Interviewer: The target is a DUF1036 domain-containing protein from Pseudomonadota: MRRFLILLATLSIVYAPNAAQAWFKFRNKTSATVWVSFLWYSPGCSDGGDWTKKGWWKLEPGQIKTVFGGDLQSVNTYYYYYAESSDGTKWSGPFNICVPPSAYEWCINTCCSPTCRTVGFREKYIGSYNNYTVNLVK

The starting binder is a nanobody: QVQLQESGGGLVQPGGSLRLSCAASGFTFSDYNMSWVRQAPGEGREWVSSINHNGGRSYYADSVKGRFTIARDNVKNTLYLLMDSLKSDDTAVYYCARVTFADSERSWGQGTQVTVSS

Backbone model:
């Protein structure tokens, strides 16, 4: 019974691409402008690291943006982000990563001098979800 | 304590096949992406293949794509690498690894030697 139902659901999904239904989003629930950097597992990246970092998504108050598409579970159960706001609030964690001041998409080990800085990314466990939204609150 | 034990290496002729295994313990295996890396004599470690935690997506280095297959059994806590059409350039010690964000972890065993020679 369950395997038959799973097969029927799989057949339905085969006709419609899963990428349209899978996403990682950030919502700015603050009154300040927020900038987000996001990091995901990408083995075989060109700088010898297994992760890609990308930023900066600019989110005005109340804005929501999709930062990553596709089936989240097929990539990893852990994702990483850093965010900072115009009022000085930071959403950070213990994973120190080099980031540039401007828009970028780099392998994790890539850095620059002198304009790059080190910021602390935080881990986000997504459990079994294929769609996930982080609400940035103060 | 995280433990990973590789096996199944050996001497094989070009065009031959091997099946590597990695027995995992000391962590919740089904929560982690897993990878195979290899190290040839006098070279650094080279990433070979990865598989996501539930087995739904696999990744391969260009040099092994179409020849190697990564698989996992989350009931037996075992990672596999099925190697076909082996070439001399595949000669290396093969290690399995738990994918971690921090690169400070040494959870690799002794590795398993694969030697491809006529």
């Amino acid at each position: 019974m369950r395997r038959f139902l799973i097969l029927l659901a799989t057949l339905s999904i085969v006709y419609a691409p899963n990428a349209a239904q899978a996403w990682f989003k950030f919502r700015n629930k603050t009154s300040a402008t927020v900038w987000v950097s996001f990091l995901w597992y990408s083995p075989g990246c060109s700088d010898g690291g297994d992760w890609t970092k990308k930023g900066w998504w600019k989110l005005e108050p109340g804005q929501i943006k999709t930062v990553f598409g596709g089936d989240l579970q097929s990539v990893n159960t852990y994702y990483y982000y850093y965010a900072e706001s115009s009022d000085g609030t930071k959403w950070s964690g213990p994973f120190n990563i080099c980031v540039p001041p401007s828009a970028y998409e780099w392998c994790i080990n890539t850095c620059c001098s002198p304009t790059c800085r080190t910021v602390g990314f935080r881990e986000k466990y997504i459990g079994s979800y294929n769609n996930y939204t982080v609400n940035l609150v103060k | 304590q995280v433990q990973l034990q590789e096996s199944g290496g050996g001497l094989v002729q070009p065009g031959g096949s091997l099946r590597l295994s990695c027995a995992a313990s000391g962590f919740t295996f089904s929560d982690y992406n897993m990878s195979w890396v290899r190290q040839a004599p006098g070279e650094g470690r080279e990433w070979v293949s990865s598989i996501n935690h539930n087995g739904g997506r696999s990744y391969y280095a260009d040099s092994v794509k179409g020849r190697f297959t990564i698989a996992r059994d989350n009931v037996k806590n075992t990672l596999y690498l099925l190697m076909d059409s082996l070439k001399s350039d595949d000669t290396a010690v093969y290690y399995c690894a738990r994918v971690t964000f921090a690169d400070s972890e040494r959870s690799w065993g002794q590795g398993t030697q694969v030697t491809v020679s006529s």

Where do they meet?

Designer: The site combines the target's strand residues L39, Y41, W51, Y78, Y80 and F95, a helical turn at Q73 to V75, and loop residues including D50, N76 and T77. Numbering is sequential along each chain, not by an antibody scheme. Every structure and binding effect here is computed, and none is measured.

Interviewer: Each round is compared with the parent, the best design so far. What does V99A do?

Designer: In CDR3, V99 rests against target Y41 and W51. With alanine, predicted affinity decreases, so valine stays. No reliable pose emerges, but alanine is probably too short to reach both rings.

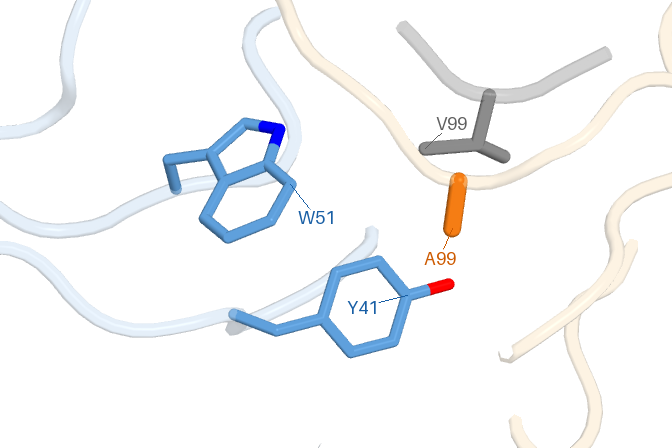
V99A near target Y41 and W51, with the old side chain gray, the new one orange and target residues blue. Throughout, dashed lines are the polar contacts of just the one model drawn; only those that persist from model to model count as bonds in the text.

Interviewer: What about N52K/R57Y, in CDR2?

Designer: Both old residues touch target S74, and N52 hydrogen-bonds to the backbone of target Q73. Predicted affinity increases greatly, making this the parent. The pose shifts: K52 bonds to the backbone of target L72 and V75, and Y57 meets target A19. Binder D31 and N33 gain hydrogen bonds to target Y125 and N76 respectively, while some packing around target Y41 and P43 disappears. Lysine's reach may suit those backbone carbonyls, but neither swap can take sole credit.

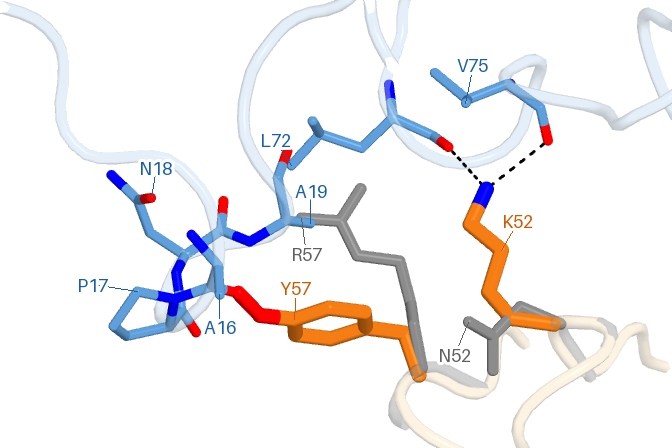
N52K/R57Y near target A19, L72 and V75, with the old binder overlaid on the new pose.

Interviewer: And V99I/S104K?

Designer: V99 now contacts target Y41, W51 and N76, its backbone bonding to N76, while S104 only grazes that tryptophan. The pair is expected to reduce affinity sharply and is dropped. The pose is uncertain, and either the extra bulk or the new charge could be responsible.

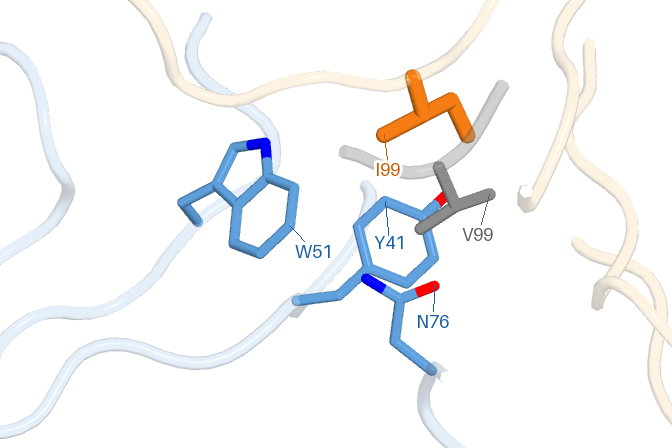
V99I beside target Y41, W51 and N76.

Interviewer: How does Y32R fare, in CDR1?

Designer: Y32 lies against target Y78 and hydrogen-bonds to it. Predicted affinity falls steeply, so tyrosine remains. There is no dependable pose, but a flexible, charged arginine probably cannot replace a ring that supplies both packing and a hydroxyl.

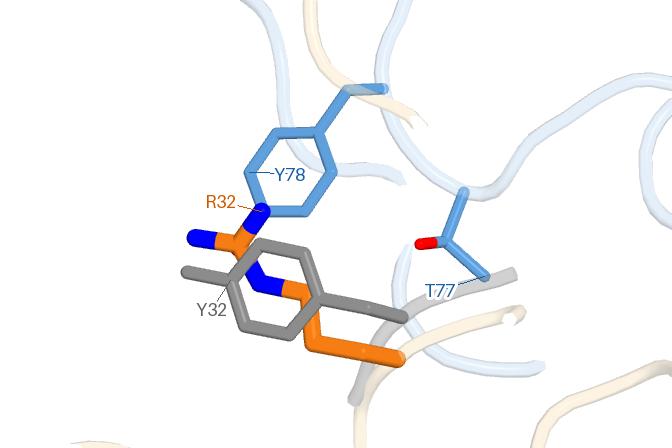
Y32R beside target T77 and Y78.

Interviewer: What happens with T100F?

Designer: T100, in CDR3, also leans on target Y78. This swap brings a large decrease in predicted affinity and is set aside. Its contacts are unresolved, though a phenyl ring may need more room than threonine's place offers.

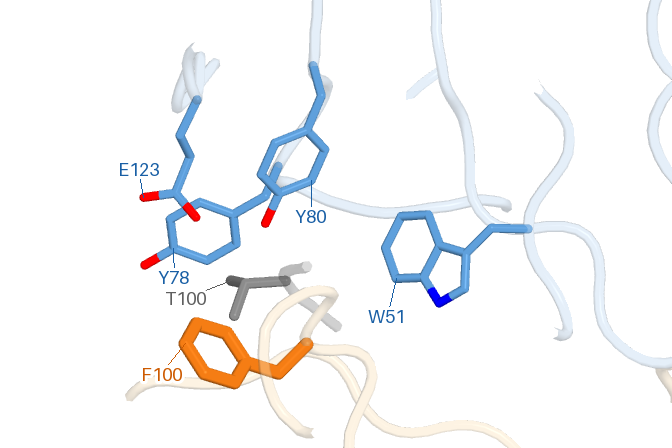
T100F among target W51, Y78, Y80 and E123.

Interviewer: And V99F?

Designer: Valine sits among target Y41, W51 and N76. Phenylalanine is expected to reduce affinity greatly, and the parent stands. No trustworthy pose results. Since alanine also ranks lower, I infer a pocket that suits a medium-sized side chain, despite its aromatic walls.

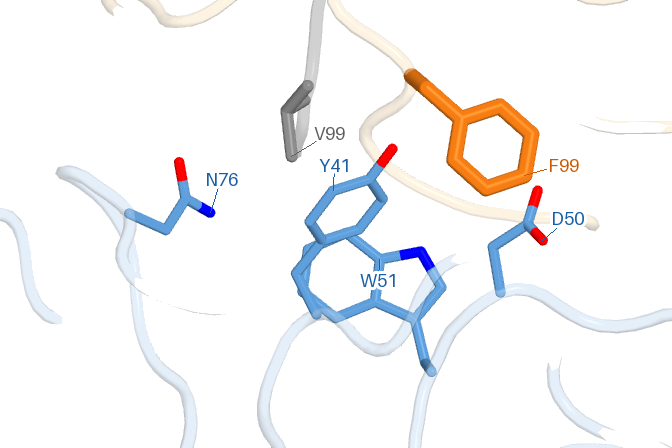
V99F overlaid on the parent's pose, near target Y41, D50, W51 and N76.

Interviewer: What does K52W do?

Designer: K52 bonds to the target backbone at L72 and V75 and lies along V75. Predicted affinity drops heavily, so lysine is kept. The variant cannot be placed reliably; a broad, rigid indole may fit poorly against this stretch of backbone.

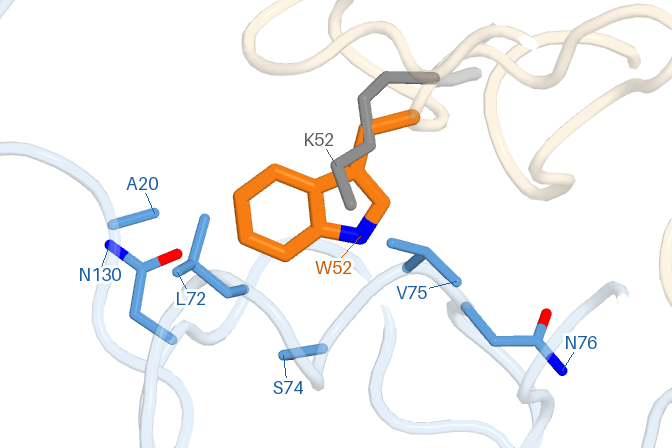
K52W near target L72, S74, V75 and N76.

Interviewer: How about D31L/Y57V?

Designer: In CDR1, D31 touches and hydrogen-bonds to target Y125, and its backbone bonds to target T77. Y57 contacts target A19. Predicted affinity decreases greatly, and neither swap is retained. L31 keeps only the backbone bond, V57 finds no steady partner, and other CDR2 contacts rearrange. The lost side-chain contacts may matter in this parent, but their effects cannot be separated.

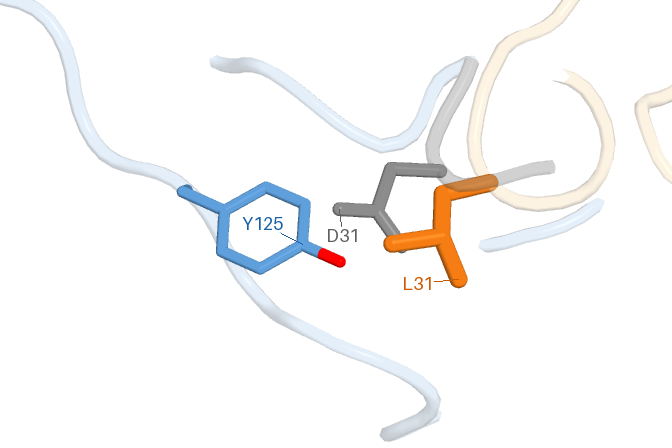
D31L beside target Y125.

Interviewer: And K52Y/F101N?

Designer: K52 holds the target backbone at L72 and V75. In CDR3, F101 nestles among target L39, W51, Y80, F95, I97 and I108, with its backbone bonded to Y80. A large loss of affinity is predicted, leaving the parent in place. No clear pose forms. Polar asparagine would plausibly be costly in that hydrophobic pocket, though the tyrosine may contribute too.

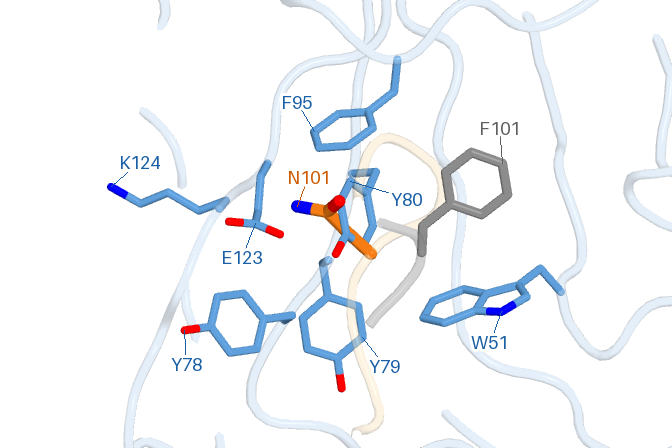
F101N overlaid on the parent's pose, near target W51, Y78, Y80 and F95.

Interviewer: What comes of Y59V/A102I?

Designer: Y59, in CDR2, covers target L72 and Q73, while A102, in CDR3, touches target F95. Together the swaps are expected to reduce affinity severely, and both are discarded. Without a credible pose, I can only suggest lost coverage from valine, crowding from isoleucine, or both.

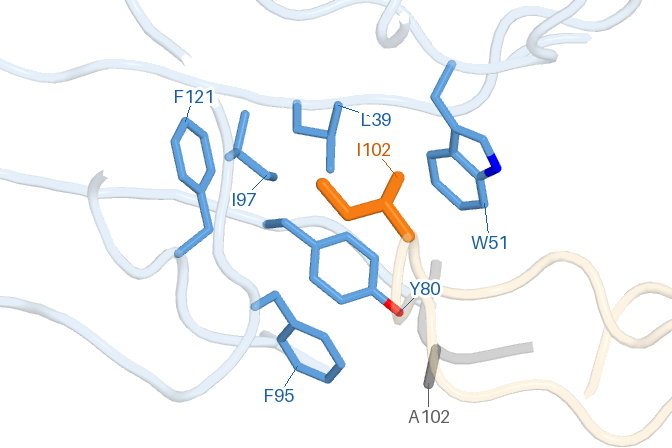
A102I overlaid on the parent's pose, near target W51, Y80, F95 and I97.

Interviewer: What about S104F?

Designer: S104, in CDR3, scarcely reaches target W51. Predicted affinity is essentially unchanged, so the parent stays. F104 spreads over target Y41, D50 and W51, while binder Y57 leaves target A19. There seems to be room for a ring, though the added contact brings no net benefit.

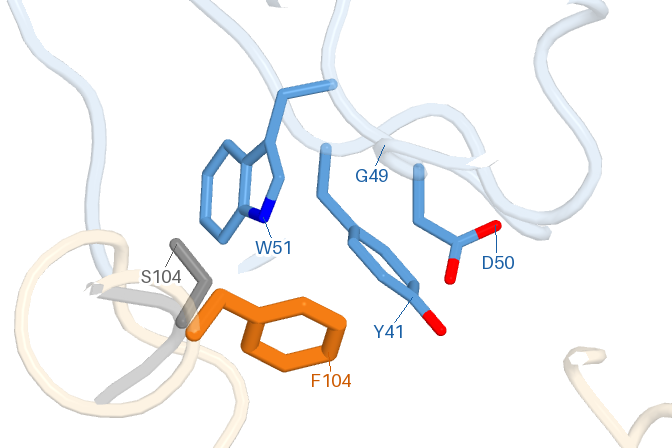
S104F beside target Y41, D50 and W51.

Interviewer: And D31L/V99F?

Designer: D31 bonds to target T77 and Y125, and V99 fits against target Y41, W51 and N76. Predicted affinity decreases sharply, and the pair is dropped. The pose is unsettled, as with V99F alone, so crowding at that position could be explanation enough.

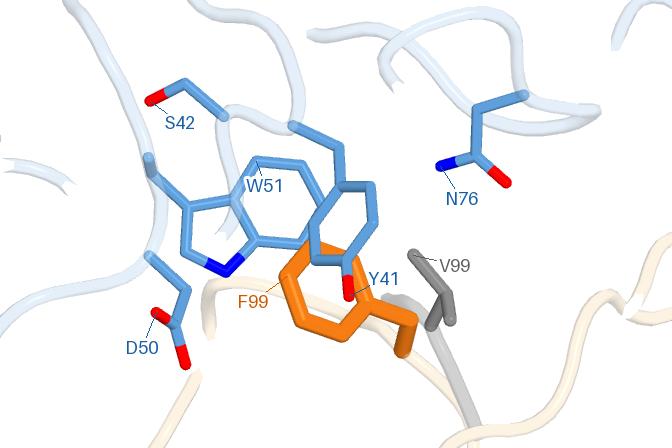
V99F superimposed on the parent's pose, with target Y41, S42, W51 and N76.

Interviewer: What does F101L do?

Designer: F101 occupies the pocket of target L39, W51, Y80, F95, I97 and I108. Leucine is expected to enhance affinity, and this becomes the parent. L101 no longer reaches target I97 or I108 but keeps the rest, including its backbone bond to Y80. Binder S104 gains a hydrogen bond to target W51, and binder Y57 loses target A19. A smaller side chain that is still hydrophobic may let CDR3 settle more comfortably.

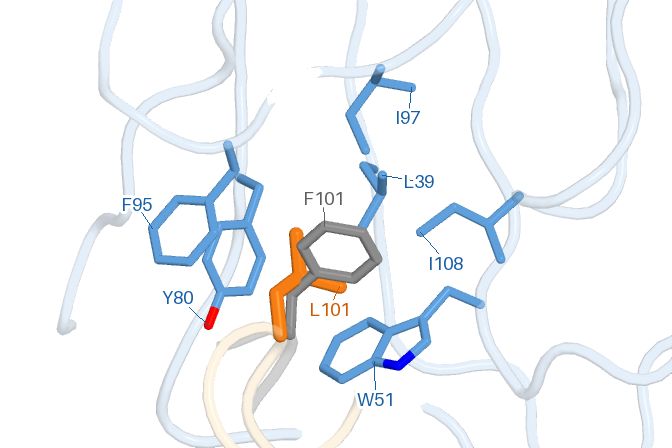
F101L among target L39, W51, Y80, F95, I97 and I108.

Interviewer: How does K52N/V99I compare?

Designer: In this parent K52 only brushes target V75, while V99 still meets target Y41, W51 and N76. Predicted affinity holds about level, and neither swap is carried forward. I99 keeps valine's contacts, and N52 grazes target Q73. Binder H53 and Y57 gain hydrogen bonds as binder N33 and Y59 lose contacts, perhaps balancing out. Isoleucine thus appears tolerable here, which casts some suspicion on S104K in the earlier pair, although the parent differs.

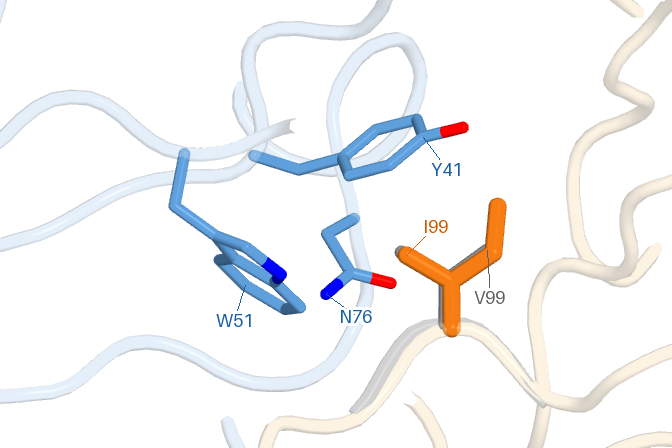
V99I with target Y41, W51 and N76.

Interviewer: And S104Y/E105Q, in CDR3?

Designer: S104 hydrogen-bonds to target W51, and E105 hardly touches target F95. Predicted affinity increases, and both swaps join the parent. Y104 lies against target D50 and W51, while Q105 rests on target F95 and bonds to the backbone of N96. Binder K52 and Y59 gain bonds to the target backbone at Q73 and S74, while binder D31 loses target T77 and Y125. A ring may cover this edge well, and an amide can donate a hydrogen bond where glutamate cannot, but neither effect is isolated.

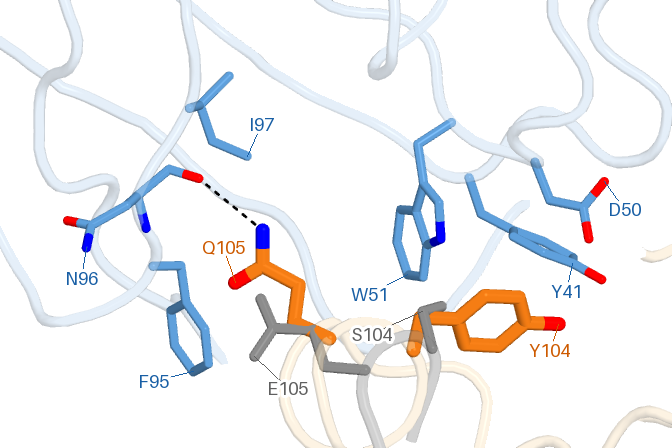
S104Y/E105Q near target D50, W51, F95 and N96.

Interviewer: What happens with S50W?

Designer: S50, in CDR2, hydrogen-bonds to target Y41. No appreciable change in affinity is predicted, so serine stays. W50 presses against that tyrosine instead, and binder Y59 loses its bond to target S74. The new packing may roughly repay the lost bonds.

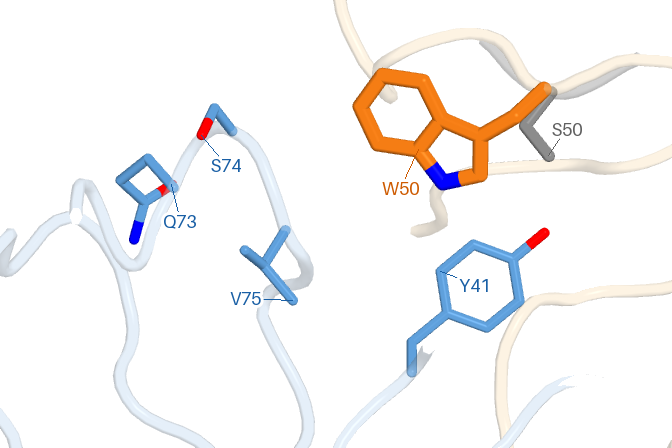
S50W near target Y41, Q73, S74 and V75.

Interviewer: And N33G/Q105E?

Designer: N33, in CDR1, hydrogen-bonds to target N76, and Q105 engages target F95 and the backbone of N96. Predicted affinity decreases greatly, so the parent is kept. G33 merely skims target V75, and E105 retains only the packing on target F95. Binder D31, K52 and H53 pick up contacts, but these apparently do not offset the lost hydrogen bonds. Glycine may also loosen the loop; either swap could dominate.

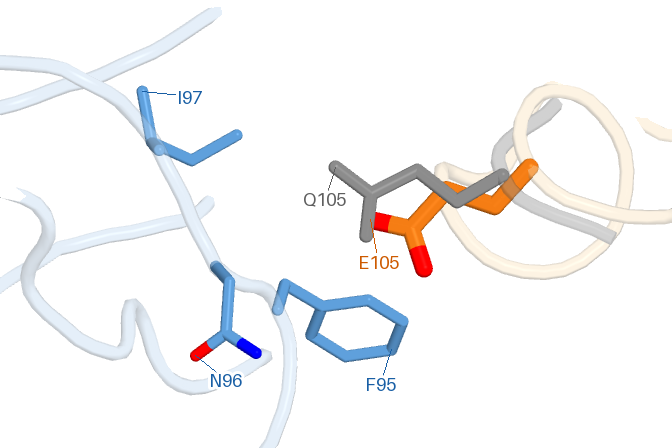
Q105E beside target F95, N96 and I97.

Interviewer: Which design ranks highest overall?

Designer: The one carrying N52K/R57Y/F101L/S104Y/E105Q, with a confidently modelled interface and predicted affinity far above the start. Its sequence is: QVQLQESGGGLVQPGGSLRLSCAASGFTFSDYNMSWVRQAPGEGREWVSSIKHNGGYSYYADSVKGRFTIARDNVKNTLYLLMDSLKSDDTAVYYCARVTLADYQRSWGQGTQVTVSS

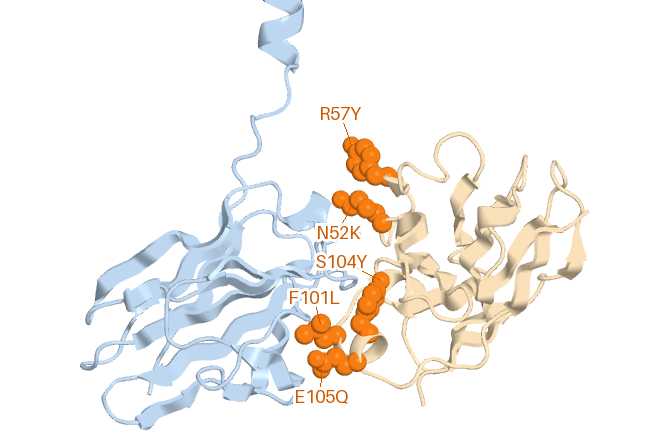
The whole final complex, with the target pale blue, the binder pale orange and side chains that differ from the start as orange spheres.

Interviewer: What does this target want from a binder?

Designer: The predictions favor a CDR3 that fits moderate hydrophobic side chains among the target's rings: valine at 99 against target Y41 and W51, and leucine at 101 against target L39, W51, Y80 and F95, each anchored by a backbone hydrogen bond. Small binder residues T100 and A102 flank the leucine, and the Y104/Q105 pair extends coverage to target D50 and N96.

Around that core, they favor hydrogen-bonding side chains: binder Y32 for target Y78, N33 for target N76, and K52 and Y59 for the target's helical backbone. Rings at binder position 50, or at 104 alone, appear tolerated without a gain.

They disfavor alanine or phenylalanine at binder position 99, phenylalanine at 100, tryptophan at 52 and arginine at 32. Paired swaps also caution, less specifically, against a polar 101, a bulky 102, glycine at 33, leucine at 31 and valine in place of the tyrosines at 57 and 59. At this site, predicted affinity seems to follow fit more closely than side-chain size.